The starting design is a 118-residue nanobody (VHH) that lies across the strands of its target, a Roadblock/LC7 domain-containing protein from unclassified Actinomycetota, and reaches a neighbouring helix. Both chains are numbered sequentially, without an antibody numbering scheme.

Target: MNRRPVIVAIEEDADGDDVRVTITLDWEGRRHYGTAVGSAERSHRPRVAAEAALEAVERVGGNLQAELMAVATAEIGEARVALAQVRLGEDGEVLVGTALLADADPSLAAVRAVMAALNRRLGRVL

Starting design: EVQLVESGGGLVQPGGSLRLSCAASGYISSNSTYGWYRQAPGKGREFVAAIFSSGGANYADSVKGRFTISRDNSKNTVYLQMNSLRAEDTAVYYCAAIESRTPRKEYWGQGTQVTVSS

A model of the two together, with the target as the first chain:
Amino acid sequence: MNRRPVIVAIEEDADGDDVRVTITLDWEGRRHYGTAVGSAERSHRPRVAAEAALEAVERVGGNLQAELMAVATAEIGEARVALAQVRLGEDGEVLVGTALLADADPSLAAVRAVMAALNRRLGRVL
Amino acid sequence: EVQLVESGGGLVQPGGSLRLSCAASGYISSNSTYGWYRQAPGKGREFVAAIFSSGGANYADSVKGRFTISRDNSKNTVYLQMNSLRAEDTAVYYCAAIESRTPRKEYWGQGTQVTVSS
């Protein structure tokens, strides 16, 4: 049994000043999609990708009531790390996820950070 | 019209290697994701690997560390290097290209057989 959704596609489609990001997750042989629109500036694209990832995760889990609070990068020693902060539900539980920025793919790292933040909760809901 | 054509499949012993190729004819957007999927007899099609337009890649847990996806945009070709092959890797391997445009489009190849057997 696959205990975690798998990222199978990330598409960025820029139109002028905006970008539409679509994240495709595969869970139990089914595809789940999340989409977000935001600024096309390169510094903003990881945030838009993270928003799309959160929506895709909501489609898999169904009732997280999650809000993306922040996406950032940090250096820890020689590693670069994406960080995502997610707030769940009315109680305001805050979760933080991290992922390495391997090979300078900030959007993928941001998506992974969101999924890492929610990993324990996805396991309980699924 | 876009066509994806896989090649490089065949019979190989356990522990061996194969390199699959997927050549695309026609236009596919540079911001598309390419992927490899496989289907063993009597089973559903499962995800193997994807390479995103950014150059990042993702893998199924069952192939991590053994398989590498790559792309050569100048040749409009995607590769899957498969090392340390196991009997469980026996399947028809399909190449796919996914565009997020409206309407969203997916292109699939016809598949290439990989058989891992002593």
């Amino acid at each position: 049994m696959n205990r975690r959704p798998v990222i199978v596609a990330i598409e960025e489609d820029a139109d002028g000043d905006d970008v539409r990001v679509t994240i495709t997750l595969d869970w139990e042989g089914r595809r789940h999609y999340g989409t977000a629109v935001g600024s096309a500036e390169r510094s903003h694209r990881p945030r838009v990708a993270a928003e799309a990832a959160l929506e895709a995760v909501e489609r898999v889990g169904g009732n997280l009531q999650a809000e993306l609070m922040a996406v950032a990068t940090a250096e820890i020693g020689e590693a670069r790390v994406a960080l995502a902060q997610v707030r769940l539900g009315e109680d305001g539980e805050v979760l933080v996820g991290t992922a390495l920025l391997a090979d300078a793919d900030p959007s993928l790292a941001a998506v992974r950070a969101v999924m890492a933040a929610l990993n324990r909760r996805l396991g309980r809901v699924l | 019209e876009v066509q994806l054509v896989e090649s490089g499949g065949g019979l190989v012993q356990p522990g061996g290697s194969l390199r699959l190729s997927c050549a695309a004819s026609g236009y596919i957007s540079s911001n598309s994701t390419y992927g490899w999927y496989r289907q063993a007899p009597g089973k559903g099609r499962e995800f193997v690997a994807a390479i995103f337009s950014s150059g990042g890649a993702n893998y199924a847990d069952s192939v991590k560390g053994r398989f590498t996806i790559s792309r050569d945009n100048s040749k409009n070709t995607v590769y899957l290097q498969m090392n340390s092959l196991r009997a469980e890797d026996t399947a028809v391997y399909y190449c796919a290209a996914i565009e997020s445009r409206t309407p969203r489009k997916e292109y699939w190849g016809q598949g290439t057989q990989v058989t891992v057997s002593s």

The binder's Thr33, Phe47, Phe52 and Ile98 cover the target strand from Val6 to Ile10, while its Asn31, Thr33 and Asn58 hydrogen-bond to the backbone of that strand. CDR2 also meets target Asp105, Leu108 and Arg112, and CDR3 meets target Glu11, Thr24, Arg31 and Tyr33. All structures and outcomes here come from computational prediction and assessment of the interface, not from measurement. Each step mutates the baseline, the best design so far.

Step 1 makes F52M in CDR2, and predicted binding is greatly reduced. Phe52 rests against target Ile7, Ala9, Ile10 and Leu108, whereas the methionine variant cannot be placed reliably. A flexible chain probably fills this hydrophobic patch less well than a flat ring.

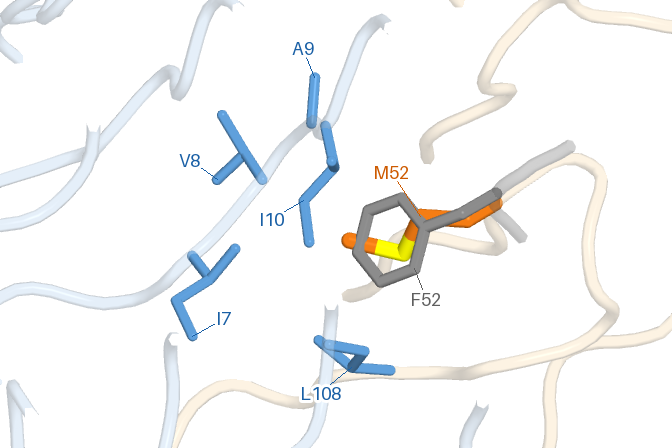
F52M beside target Ile7, Ala9, Ile10 and Leu108, with the old side chain gray, the new one orange and target residues blue. Dashes in these pictures mark polar contacts in a single prediction; the discussion ignores those that don't recur across predictions.

In step 2, S100H+R104G in CDR3, predicted binding is improved. His100 keeps the serine's contact with target Glu11 and adds a backbone hydrogen bond to it. Gly104 gives up the arginine's hydrogen bonds to target Thr24 and Tyr33. Elsewhere, binder Tyr37 and Ser54 settle against target Arg31 and Asp105, respectively, and binder Asn58 loses its bond to target Arg112. This step alone cannot credit either mutation, and both enter the baseline.

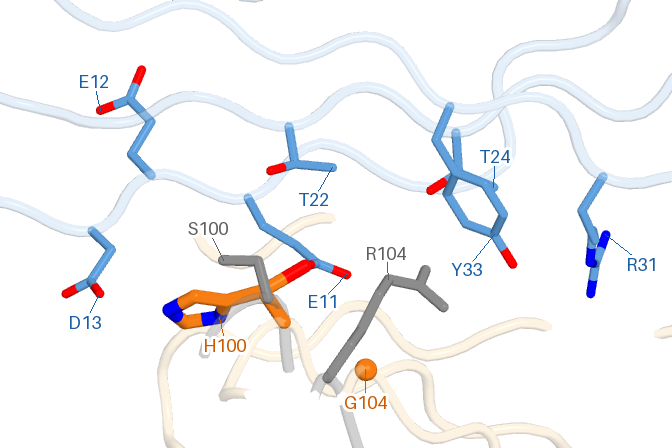
S100H+R104G with target Glu11, Thr24, Arg31 and Tyr33.

Step 3, F52L+E106R, leaves predicted binding sharply reduced. The mutations remove the Phe52 ring and reverse the charge of CDR3's Glu106, which forms a salt bridge with target Arg31. No dependable complex emerges, and either lost hydrophobic coverage or charge repulsion could be responsible.

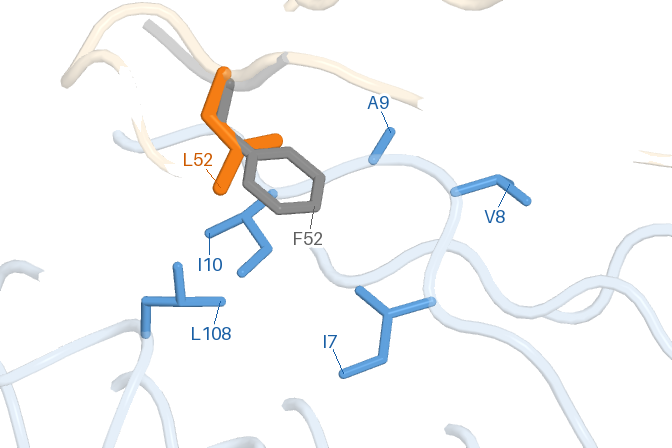
F52L, overlaid on the baseline pose, near target Ile7, Ile10 and Leu108.

With N31S+S54D in step 4, predicted binding is greatly reduced. In the baseline, CDR1's Asn31 only grazes target residues Ile10 to Glu12, while CDR2's Ser54 hydrogen-bonds to target Asp105. The variant's placement is uncertain. A carboxylate facing Asp105 is plausibly repelled, although its effect is not isolated.

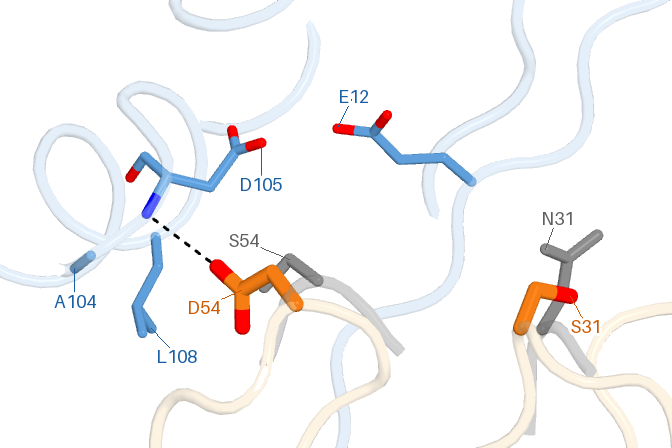
N31S+S54D with target Glu12, Asp105 and Leu108.

Step 5 restores arginine with G104R, and predicted binding is strongly reduced. Where glycine has no lasting contact, Arg104 forms a salt bridge with target Glu11, while binder Tyr37 no longer leans on target Arg31. Glycine is thus preferred despite the new charge pair, perhaps because it lets CDR3 adopt a better-fitting shape.

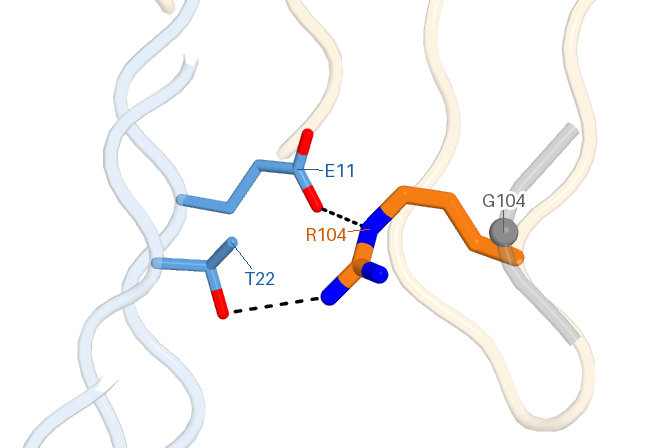
G104R near target Glu11 and Thr22.

For F52Y+N58F in step 6, predicted binding is greatly reduced. These CDR2 mutations add a hydroxyl at the hydrophobic patch and remove the Asn58 amide, which hydrogen-bonds to the backbone of target Ile7. The variant has no well-defined position on the target, and either change may contribute.

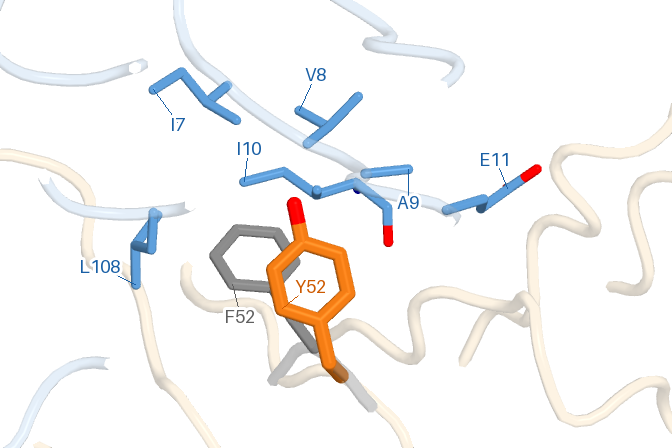
F52Y, overlaid on the baseline pose, beside target Ile7, Ile10 and Leu108.

Step 7 introduces T33K+G56L, and predicted binding is severely reduced. CDR1's Thr33 touches target Ala9 and hydrogen-bonds to the Ile10 backbone, while CDR2's Gly56 just brushes target Leu108. The larger replacements may crowd the interface, but there is no reliable model of the complex to confirm this.

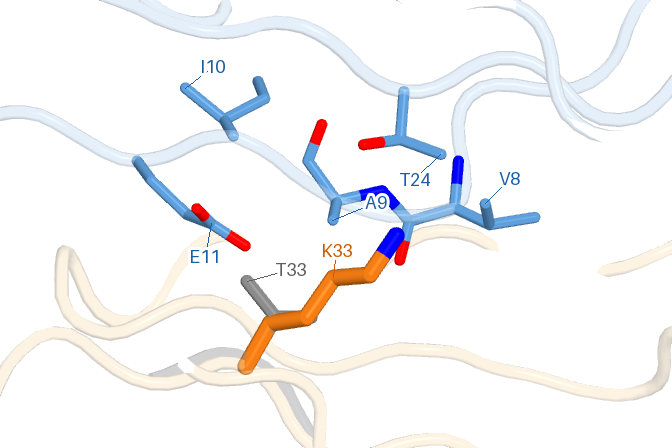
T33K, overlaid on the baseline pose, with target Ala9, Ile10 and Glu11.

In step 8, T33I+S54K, predicted binding is greatly reduced. Ile33 still touches target Ala9 but has no hydroxyl to bond to the Ile10 backbone. Lys54 exchanges the serine's bond to target Asp105 for a salt bridge with Glu12, and lies near the target's like-charged Arg45. Binder Ile98 also loses contact with Ala9. The lost hydrogen bonds may both matter.

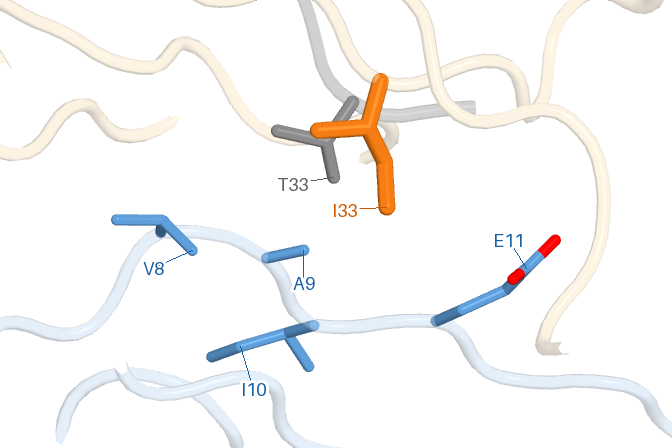
T33I against target Val8, Ala9, Ile10 and Glu11.

Step 9 restores serine with H100S, and predicted binding is improved. Ser100 stays against target Glu11 without the backbone hydrogen bond seen with histidine, so the contacts do not explain the gain. Ser100 is carried forward with Gly104, and the benefit of step 2 can now be assigned to R104G.

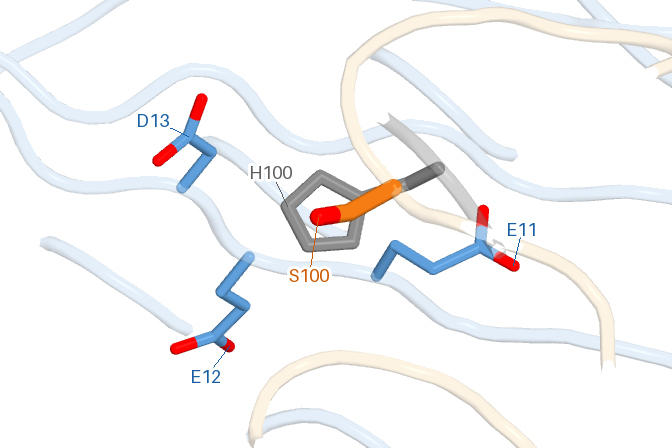
H100S beside target Glu11, Glu12 and Asp13.

After T33S+R101G in step 10, predicted binding is essentially unchanged, and the baseline stands. Ser33 preserves the contacts with target Ala9 and Ile10, and binder Phe52 gains one with target Val8. In CDR3, Gly101 forfeits the arginine's salt bridge with target Asp13, which appears either dispensable or compensated.

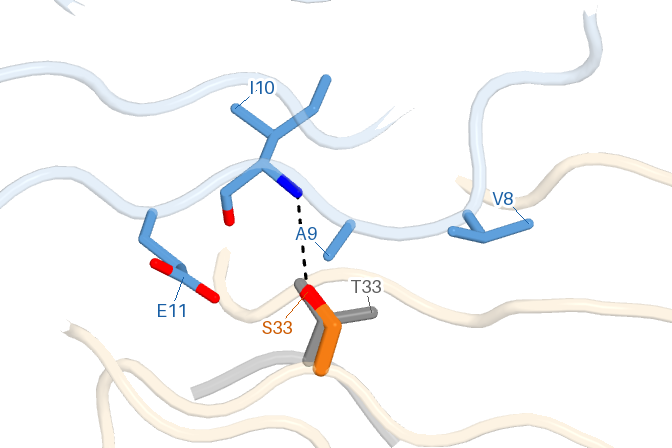
T33S with target Val8, Ala9, Ile10 and Glu11.

Step 11 makes T33S alone, leaving predicted binding about the same. Serine keeps the threonine's contacts and adds a hydrogen bond to target Glu11, while binder Phe52 again reaches target Val8. The hydroxyl seems to matter more than the methyl group, and comparison with step 10 suggests that binder Arg101 contributes little. The baseline retains Thr33.

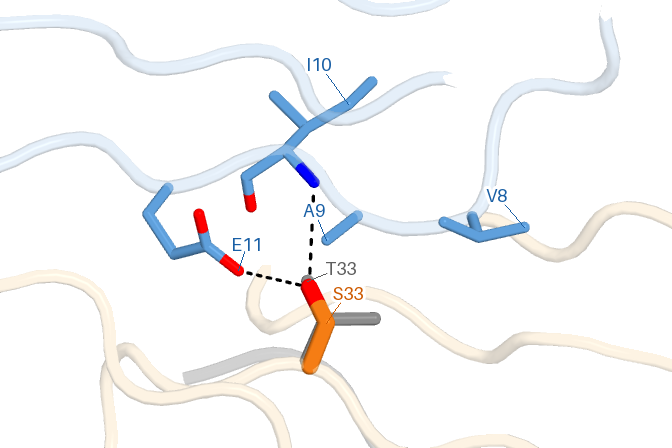
T33S along the target strand from Val8 to Glu11.

With I98V in step 12, predicted binding is reduced. The shorter CDR3 side chain still meets target Ala9 and also touches Glu11, to which binder Thr33 gains hydrogen bonds. These additions do not account for the decline; valine may simply fill the space less snugly.

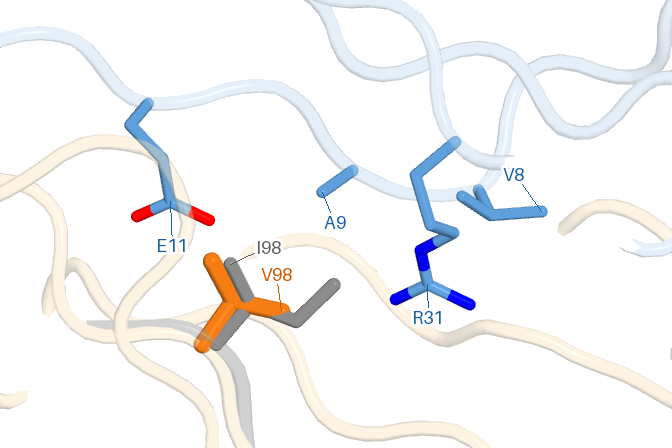
I98V among target Val8, Ala9, Glu11 and Arg31.

Step 13 combines F52Y+N58D, and predicted binding is sharply reduced. Tyr52 hydrogen-bonds to the backbone of target Ile7 but loses contact with Ala9. Asp58 trades the asparagine's bond to that backbone for a salt bridge with target Arg112, and binder Ile98 gains contact with target Val8. The new polar contacts may not repay the cost of shedding water, though neither mutation is tested alone.

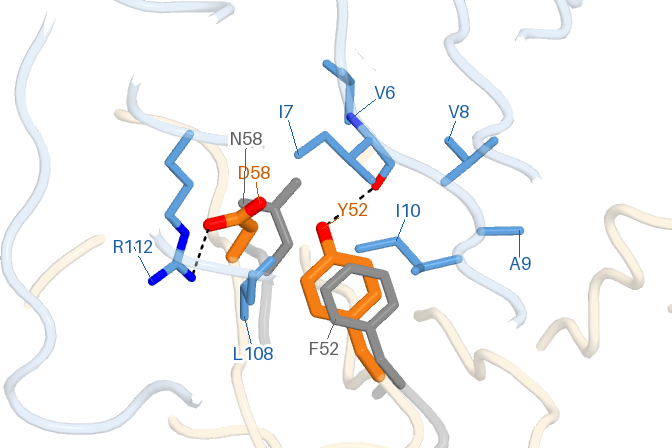
F52Y+N58D with target Ile7, Ala9, Leu108 and Arg112.

For E106Q in step 14, predicted binding is greatly reduced. The salt bridge with target Arg31 becomes a neutral hydrogen bond. Since glutamine nearly matches glutamate in size and shape, the negative charge is probably what counts here.

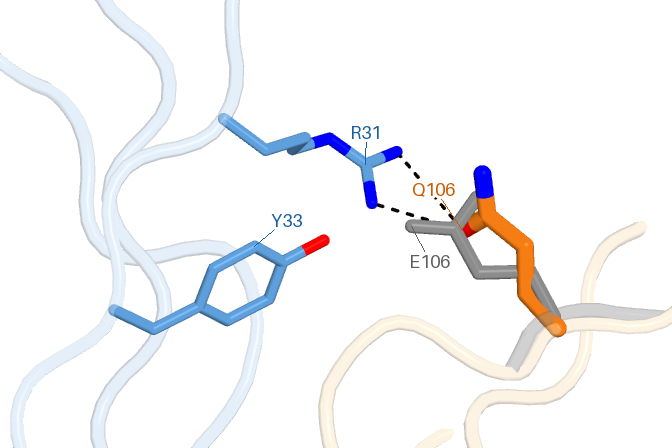
E106Q next to target Arg31 and Tyr33.

Step 15, T33M, leaves predicted binding strongly reduced, with no trustworthy arrangement of the complex. Methionine is longer than threonine and lacks the hydroxyl that bonds to target Ile10. Together with the tolerance of serine, this suggests a need for a small hydrogen-bonding side chain.

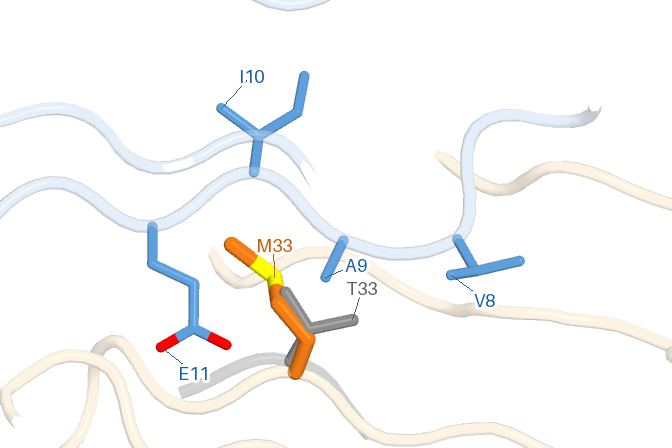
T33M near target Val8, Ala9, Ile10 and Glu11.

When step 16 introduces P103S in CDR3, predicted binding is reduced. Pro103 lies against target Tyr33, whereas serine makes no persistent contact. Proline pairs well with aromatic rings and also restrains a loop, and either property could matter.

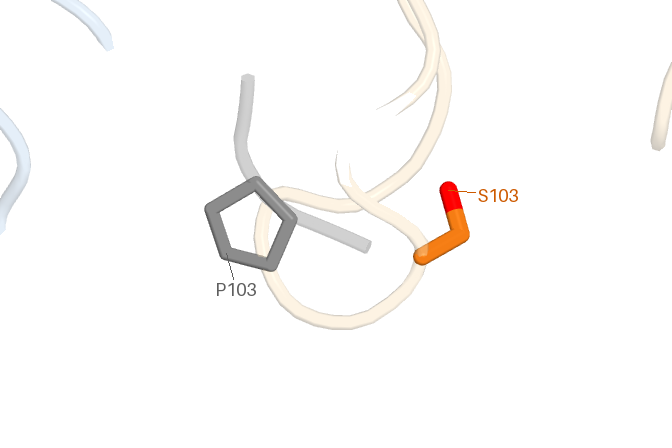
P103S, with the baseline binder overlaid on the new pose and no target residue near enough to draw.

Step 17 makes G56W, and predicted binding is reduced. Glycine only skims the target, while tryptophan lies on its helix at Leu108 and Arg112. Binder Phe52 gains contact with target Val8, and binder Glu106 bonds to target Tyr33. However, binder Tyr37, Ser54 and Ala57 lose their hydrogen bonds to target Arg31, Asp105 and Arg112, respectively. The bulky ring seems to gain surface by displacing polar contacts.

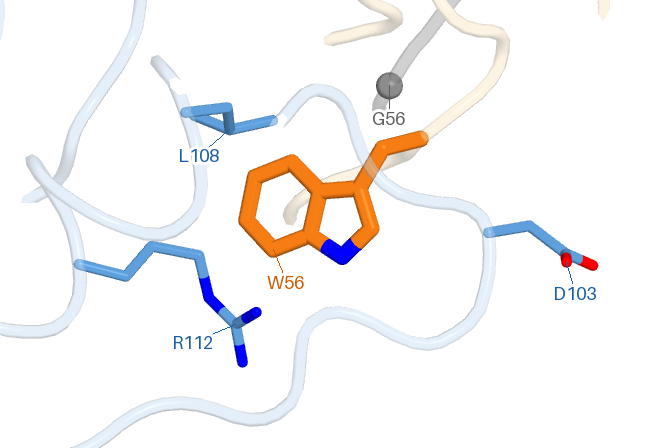
G56W beside target Asp103, Leu108 and Arg112.

In step 18, G56N+N58I, predicted binding is greatly reduced. The binder sits differently, with Asn56 hydrogen-bonded to target Asp15 and Ile58 against target Arg20. Losing the Asn58 bond to target Ile7, or the backbone freedom of Gly56, may disfavor the original arrangement.

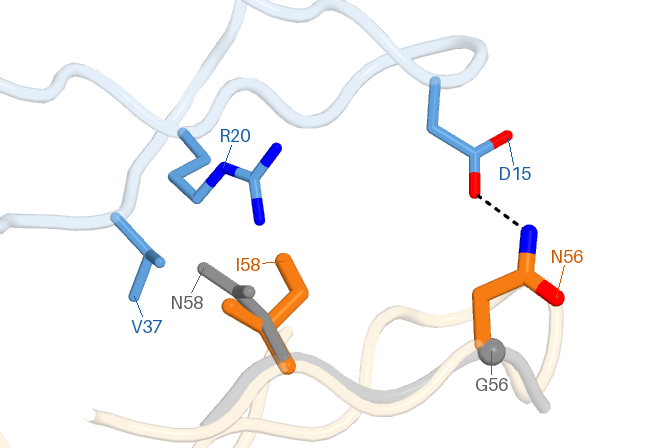
G56N+N58I, with the baseline binder overlaid on the new pose, near target Asp15, Arg20 and Val37.

The best design overall comes from step 9 and differs from the start only by R104G. Its predicted binding is improved over the start, and its interface is modelled with moderate confidence.

Final design: EVQLVESGGGLVQPGGSLRLSCAASGYISSNSTYGWYRQAPGKGREFVAAIFSSGGANYADSVKGRFTISRDNSKNTVYLQMNSLRAEDTAVYYCAAIESRTPGKEYWGQGTQVTVSS

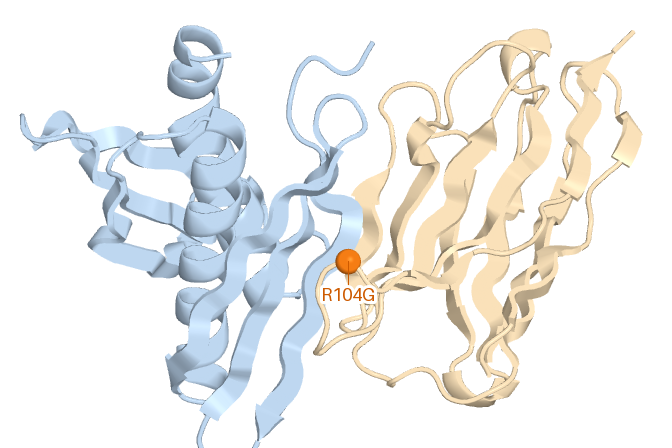
The final complex, with the target pale blue, the binder pale orange and the R104G site marked by orange spheres.

Against this target, the predictions favor a binder that covers the strand from Val6 to Ile10 with hydrophobic side chains and hydrogen-bonds to its backbone. On the binder, that means phenylalanine at 52, isoleucine over valine at 98, and threonine or serine at 33. In CDR3 they also favor a negative charge at 106 facing target Arg31, proline at 103 against target Tyr33, glycine over arginine at 104 and serine over histidine at 100. Binder Ser54 and Asn58 appear worth keeping, although they are mutated only in pairs with other positions. Framework Tyr37, Phe47 and Asp61, the last paired with target Arg4, contact the target but remain untested.

The predictions disfavor long side chains at 33, bulk at 56, loss of the ring at 52 and loss of the charge at 106. They also caution against trading established contacts for new salt bridges, which do not by themselves ensure improved predicted binding.